The target was the ATP-cone domain of the transcriptional repressor NrdR from Anaeromyxobacter sp.: PQVVKKDGRREAFDRAKIVEGVATACQKRPVSTEQVEALVSAVERQVQELGEREIRTTVIGEAVMQRLRTLDEVAYVRFASVYRAFRDVGE

The starting binder was a 117-residue nanobody: EVQLVESGGGLVQPGRSLTLSCAASGSTFSGARAGWYRQAPGKQRELVAAIWFLFTNYADSVKGRFTISRDNAKNSIYLQMNSLRPEDTALYYCARSGPFSPEPPYWGQGTQVTVSS

The site was largely helical. The binder's CDR2 loop laid Trp52, Phe53, Leu54 and Phe55 across a mostly hydrophobic surface that included target Ile18, Ile60, Phe79, Val82, Tyr83 and Phe86. At the polar rim, binder Ser30 and Asn72 hydrogen-bonded to target Glu20, and binder Thr67 to target Arg9. Residues are numbered sequentially along each chain, without an antibody scheme. All structures and changes in binding were computed, not measured.

## Round 1: Trp52Leu

Trp52Leu left predicted binding essentially as it was. The smaller CDR2 side chain kept target Val82 and Phe86 but no longer reached Phe79 or Tyr83. The pose shifted, and a new hydrogen bond from the binder's Gly31 backbone to target Glu20 may have helped offset the loss. The starting sequence remained the working design.

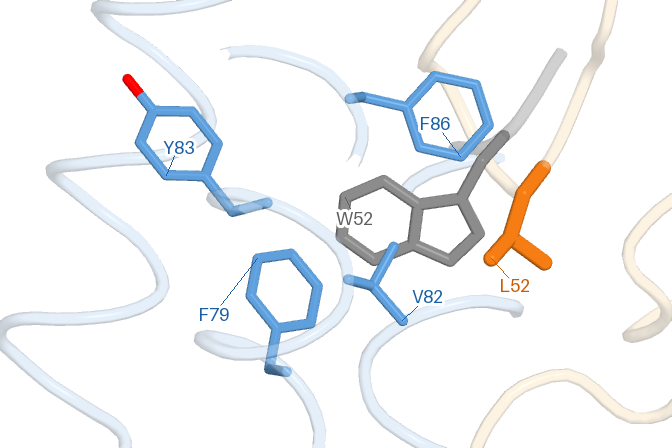
Trp52Leu is shown with the old side chain in gray, the new one in orange, and target Phe79, Val82, Tyr83 and Phe86 in blue. Only one of the repeated predictions is pictured each time, with dashes for its possible hydrogen bonds; the text follows the consensus of the predictions, so the two can differ.

## Round 2: Phe53Tyr

In predicted binding, Phe53Tyr made the binder inferior to the working design. The phenylalanine had nestled against target Ile18, Gly21, Ile60 and Phe79. An added hydroxyl might fit poorly in such nonpolar surroundings, but the variant could not be placed reliably on the target, so no contacts confirmed this.

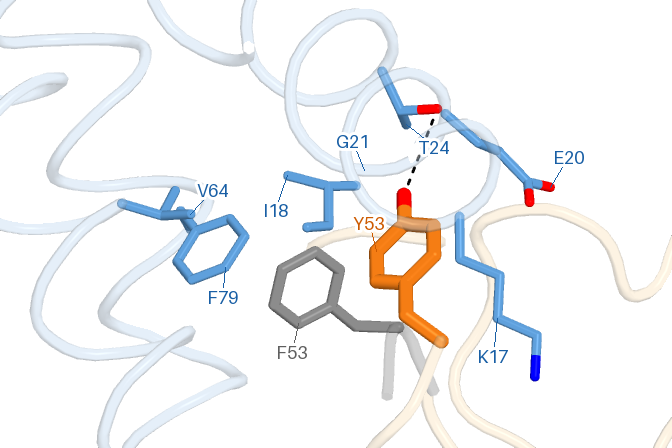
Phe53Tyr is shown among target residues including Ile18, Gly21, Val64 and Phe79.

## Round 3: Phe53Gln

With Phe53Gln, the binder was expected to bind much as before. Glutamine retained target Gly21 and Phe79 while giving up Ile18 and Ile60. The position evidently tolerated polarity, which suggests that tyrosine's difficulty lay in its length or rigidity. The swap was not kept.

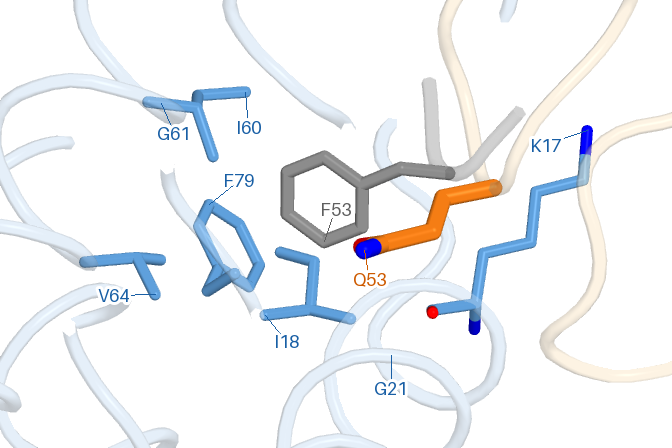
Phe53Gln appears with nearby target residues, including Ile18, Gly21, Ile60 and Phe79.

## Round 4: Asn57Lys

For binding to the target, Asn57Lys was predicted to be beneficial. This CDR2 asparagine had rested against target Phe86 and Val89. Lysine kept the Phe86 contact and hydrogen-bonded to the backbone of target Ala85, plausibly because its long side chain could bring an amine to a carbonyl oxygen. The variant became the working design.

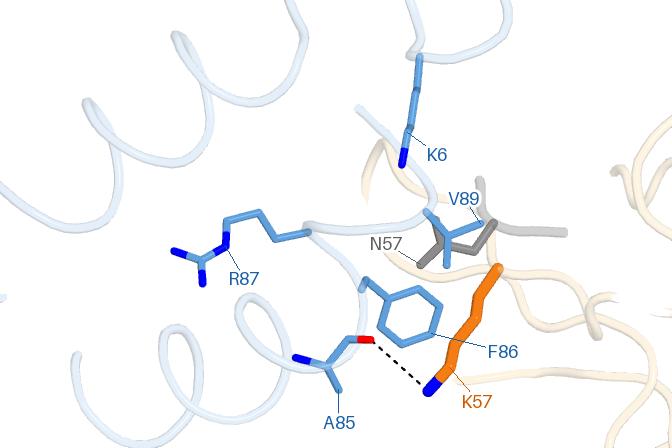
Asn57Lys is drawn beside target Lys6, Ala85, Phe86, Arg87 and Val89.

## Round 5: Pro99Leu

Pro99Leu did little to modelled binding. In CDR3, proline had touched target Thr24, and leucine extended that contact to Ala25 and Val82. Binder Arg33 lost its own contact with Val82, however, so gain and loss may have cancelled. The working design kept proline.

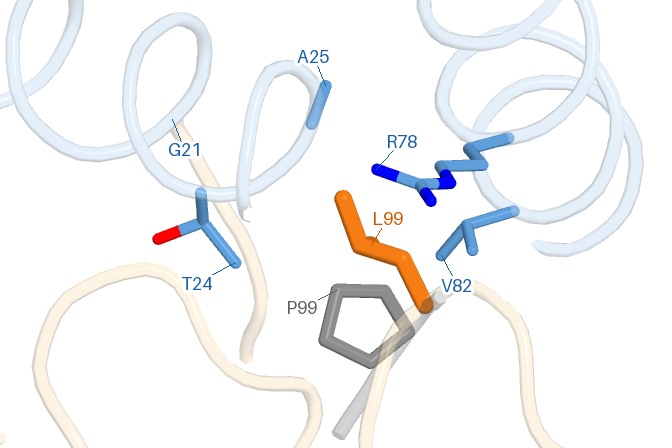
Pro99Leu is shown with target Gly21, Thr24, Ala25, Arg78 and Val82.

## Round 6: Thr56Met/Phe100Leu

Thr56Met/Phe100Leu put the binder on par with the working design in predicted binding. The CDR2 methionine reached target Lys5 and Asp7, whereas threonine had only grazed Phe86. In CDR3, leucine held target Arg78 but lost the ring's contacts with Thr24 and Gln27. These effects may have balanced, and neither swap was retained.

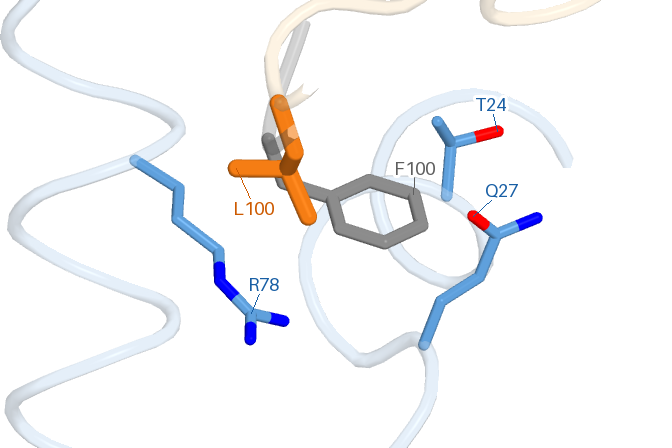
Phe100Leu is shown beside target Thr24, Gln27 and Arg78.

## Round 7: Lys57Phe/Phe100Thr

With Lys57Phe/Phe100Thr, the binder was predicted to bind less avidly. Phe57 lay against target Phe86 and Val89 but could not reproduce lysine's hydrogen bond to the Ala85 backbone. The short Thr100 kept target Arg78 and lost Thr24 and Gln27. Either loss could have contributed, and the pair was dropped.

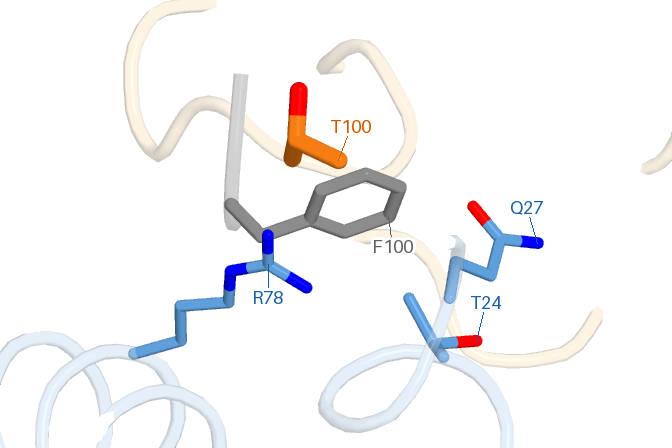
Phe100Thr appears with target Thr24, Gln27 and Arg78.

## Round 8: Arg33His

Arg33His was roughly neutral for computed binding. This CDR1 position exchanged arginine's contact with target Val82 for histidine's with Phe86. Trading one nonpolar partner for another apparently brought no net benefit, and arginine stayed.

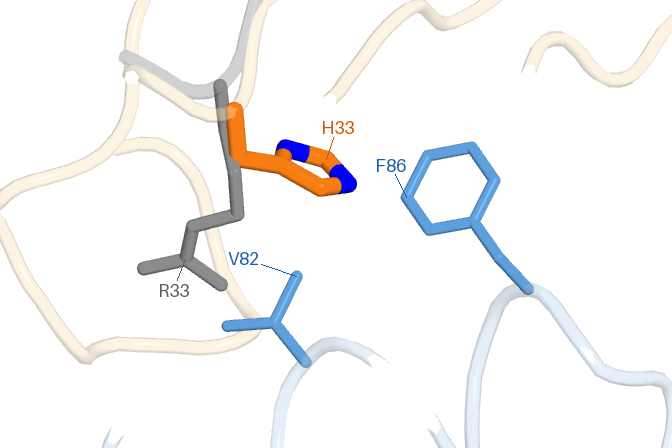
Arg33His is drawn next to target Val82 and Phe86.

## Round 9: Glu103Val

The effect of Glu103Val was to reduce predicted binding. Neither residue at this CDR3 position made lasting contact with the target, so direct contacts did not explain the result. The cause may have been indirect: among other shifts, binder Arg33 left target Val82 and binder Lys57 lost its bond to target Ala85. Glutamate was retained.

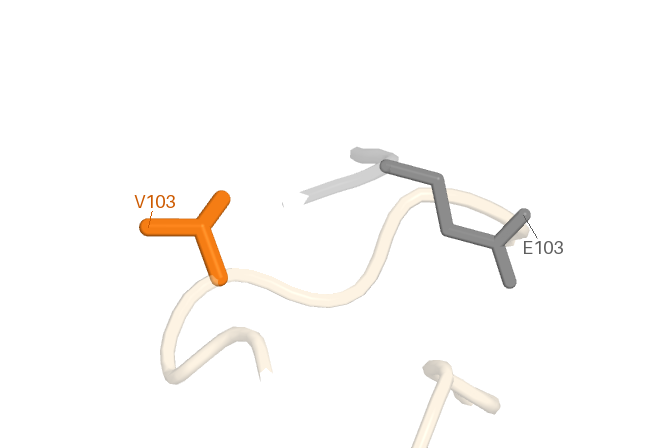
Glu103Val is shown with the old binder laid onto the new pose and no target residue near enough to draw.

## Round 10: Arg33Leu/Pro104Phe

In modelled binding, Arg33Leu/Pro104Phe made the binder superior to the working design. Leu33 settled on target Phe86 in place of arginine's contact with Val82. In CDR3, Phe104 reached target Val89, where proline had made no stable contact, and the binder's framework Leu47 joined it on target Val89 and Gly90.

Broader hydrophobic coverage of this patch probably outweighed the loss of the bond between binder Lys57 and target Ala85. Neither swap could be credited alone, and both were carried forward.

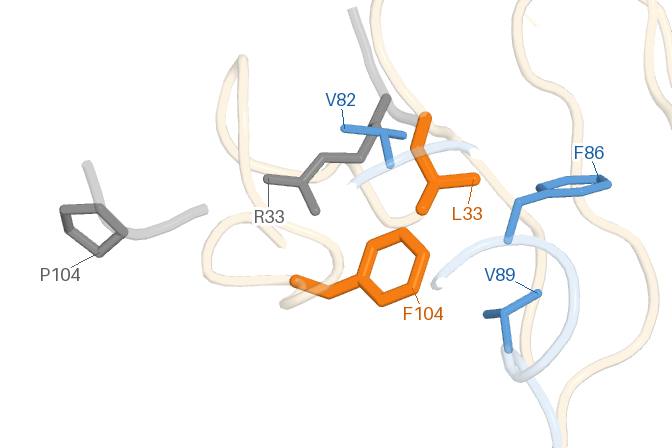
Arg33Leu/Pro104Phe is shown with target Val82, Phe86 and Val89.

## Round 11: Ala50Tyr

With Ala50Tyr, the binder was expected to bind far less avidly. This CDR2 alanine had only brushed target Phe86 and Val89. Tyrosine pressed on Phe86, but binder Leu47 lost target Val89 and Gly90, and binder Leu54 lost target Ile18. The bulky ring probably disturbed the fit of the two surfaces, and it was rejected.

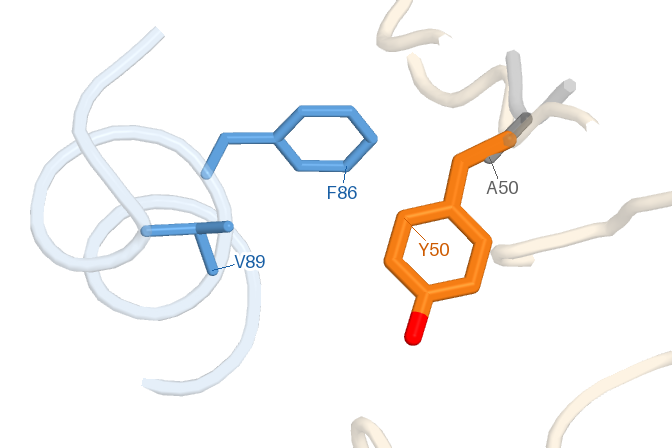
Ala50Tyr appears beside target Phe86 and Val89.

## Round 12: Phe53Leu/Phe100Tyr

For predicted binding, Phe53Leu/Phe100Tyr was about neutral. Leu53 kept target Gly21 and Phe79 and exchanged Ile18 for Glu20. Tyr100 stayed on target Arg78, added Thr24 and hydrogen-bonded to Gln27. Those gains may have been offset as binder Leu54 and Phe55 lost target Ile18 and Thr58, respectively. The pair was not adopted.

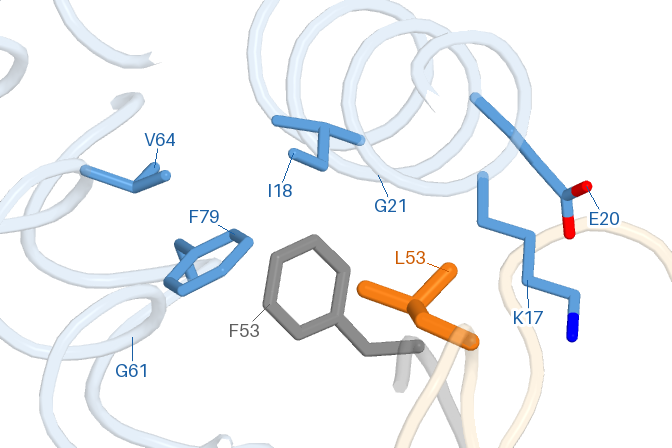
Phe53Leu is drawn among target residues including Ile18, Glu20, Gly21 and Phe79.

## Round 13: Leu54Ile/Lys57Asn

Leu54Ile/Lys57Asn lowered computed binding. Ile54 gained a backbone hydrogen bond to target Lys5 but lost Ile18. Asn57 still bonded to the target backbone, yet lacked the salt bridge that lysine now made with target Glu91. Binder Phe104 also left target Val89. The result agreed with the earlier preference for lysine, although isoleucine may have contributed. Both swaps were discarded.

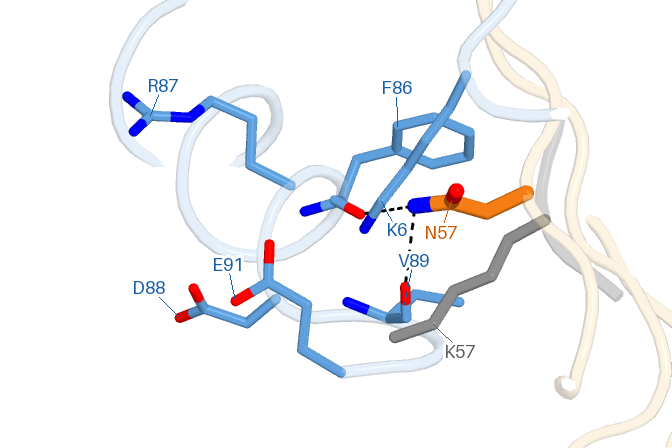
Lys57Asn is shown with target Lys6, Phe86, Arg87, Asp88, Val89 and Glu91.

## Round 14: Pro99Leu

Tried on the design carrying Leu33 and Phe104, Pro99Leu made the binder superior in predicted binding. Proline had no persistent target contact here, and leucine only skimmed target Thr24, Gln27 and Val82. The benefit may have come through other binder residues, since Leu33 gained target Ala85 and Phe100 gained target Thr24. The swap, neutral in round 5, thus appeared to depend on its surroundings. It entered the working design.

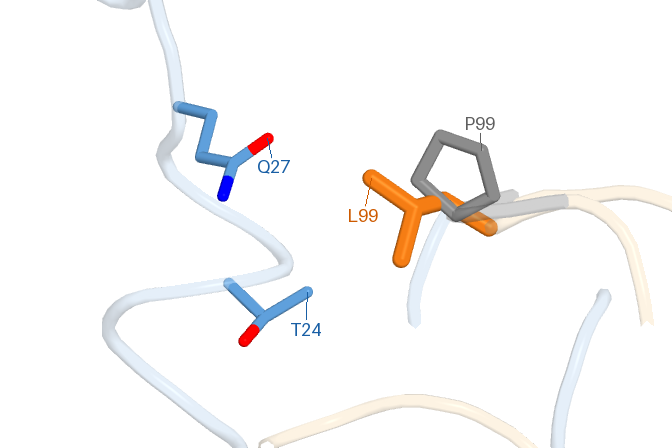
Pro99Leu appears next to target Thr24 and Gln27.

## Round 15: Ser30His/Leu99Ser

With Ser30His/Leu99Ser, the binder was modelled as binding less avidly. In CDR1, histidine still touched target Glu20 but lost serine's hydrogen bond to it. Ser99 gave up leucine's light contacts with target Thr24, Gln27 and Val82. Both losses were plausible causes, and neither swap was kept.

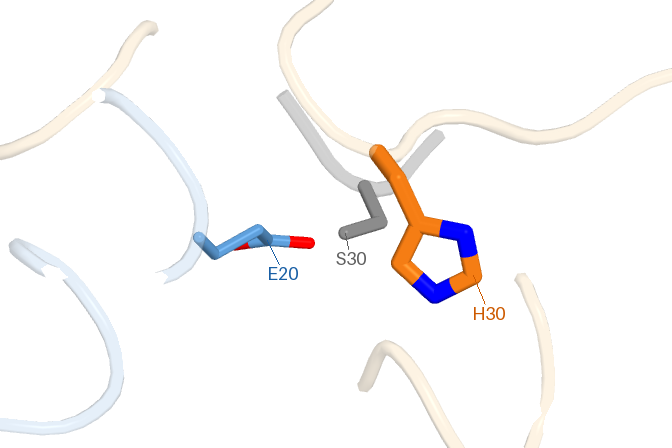
Ser30His is drawn beside target Glu20.

## Round 16: Leu33Pro

Leu33Pro was strongly detrimental to predicted binding. Proline kept target Phe86 and traded Ala85 for Val82, while binder Leu47 came away from target Val89 and Gly90, and binder Leu54 from target Ile18. Its short reach or backbone constraint may have changed how the binder sat. Leucine stayed.

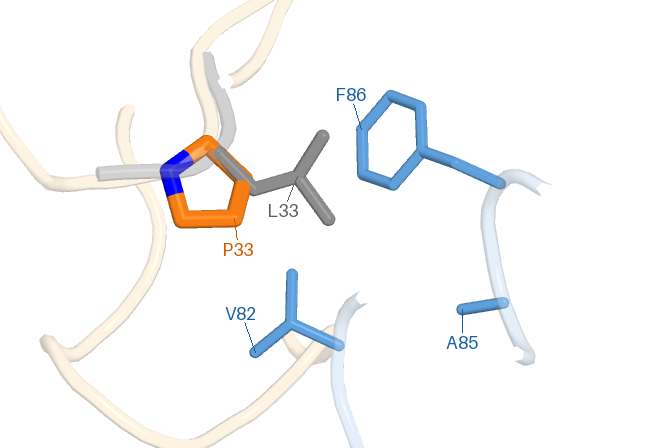
Leu33Pro is shown with target Val82, Ala85 and Phe86.

## Round 17: Leu33Val

Leu33Val sharply reduced expected binding. Valine touched target Phe86 but not Ala85, and binder Leu47 and Leu54 lost the same contacts as with proline. Hydrophobicity alone therefore seemed insufficient, and leucine's extra length probably mattered. The working design was unchanged.

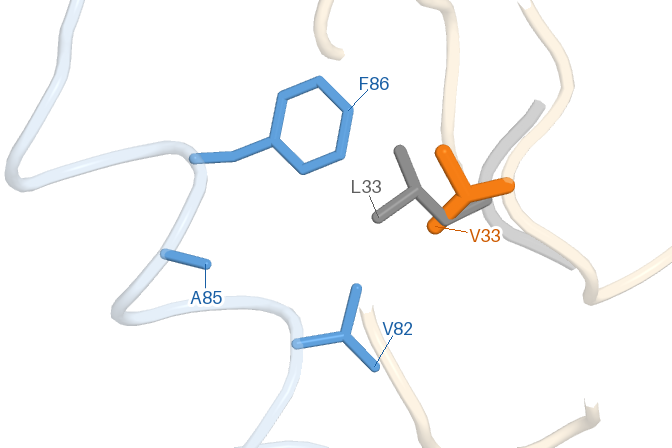
Leu33Val appears beside target Val82, Ala85 and Phe86.

## Round 18: Lys57Asp/Gly98Glu

In computed binding, Lys57Asp/Gly98Glu left the binder slightly inferior to the working design. Asp57 formed a salt bridge with target Lys6, and its hydrogen bonds went to the target backbone at Gly90 and Glu91 instead of Phe86, Arg87 and Val89. It also lay near the like charge of Glu91, which may have undercut those interactions. Glu98 in CDR3, like glycine, made no sustained contact, though an indirect effect could not be excluded. The pair was not kept.

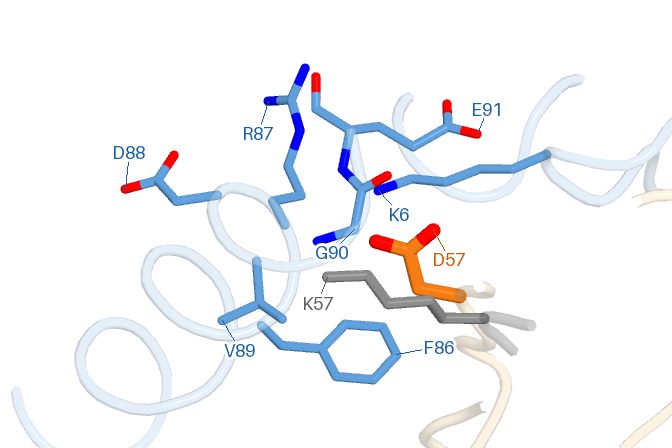
Lys57Asp is drawn among target residues including Lys6, Phe86, Gly90 and Glu91.

## The resulting design and the target's preferences

The best design came from round 14, carried Arg33Leu/Asn57Lys/Pro99Leu/Pro104Phe, and was predicted to bind far better than the start: EVQLVESGGGLVQPGRSLTLSCAASGSTFSGALAGWYRQAPGKQRELVAAIWFLFTKYADSVKGRFTISRDNAKNSIYLQMNSLRPEDTALYYCARSGLFSPEFPYWGQGTQVTVSS

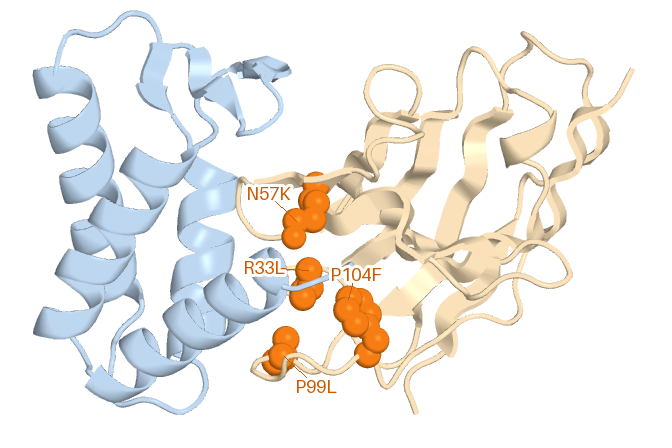
The final complex is shown with the target in pale blue, the binder in pale orange, and side chains that differ from the start as orange spheres.

The predictions favored a hydrophobic center, with binder residues 52 to 55 covering the target surface around Ile18, Ile60, Phe79 and Phe86. This center allowed some variation: leucine was tolerated at 52, as were glutamine and, in a paired swap, leucine at 53. Gains came from extending nonpolar coverage toward target Ala85 and Val89 with binder Leu33 and Phe104, supported by Leu47. Leucine at binder position 99 helped once that pair was present.

At the rim, the predictions favored lysine at binder position 57, a long hydrogen-bond donor able to reach the target backbone. The best design also kept polar partners for target Glu20 (binder Ser30, Arg70 and Asn72) and target Arg9 (binder Tyr58 and Thr67), with binder Phe100 against target Thr24 and Arg78.

The predictions weighed most heavily against a bulky tyrosine at binder position 50 and a short proline or valine at 33, each of which cost contacts elsewhere in the interface. They also disfavored tyrosine at 53 and valine in place of binder Glu103, even though that glutamate had no steady contact with the target.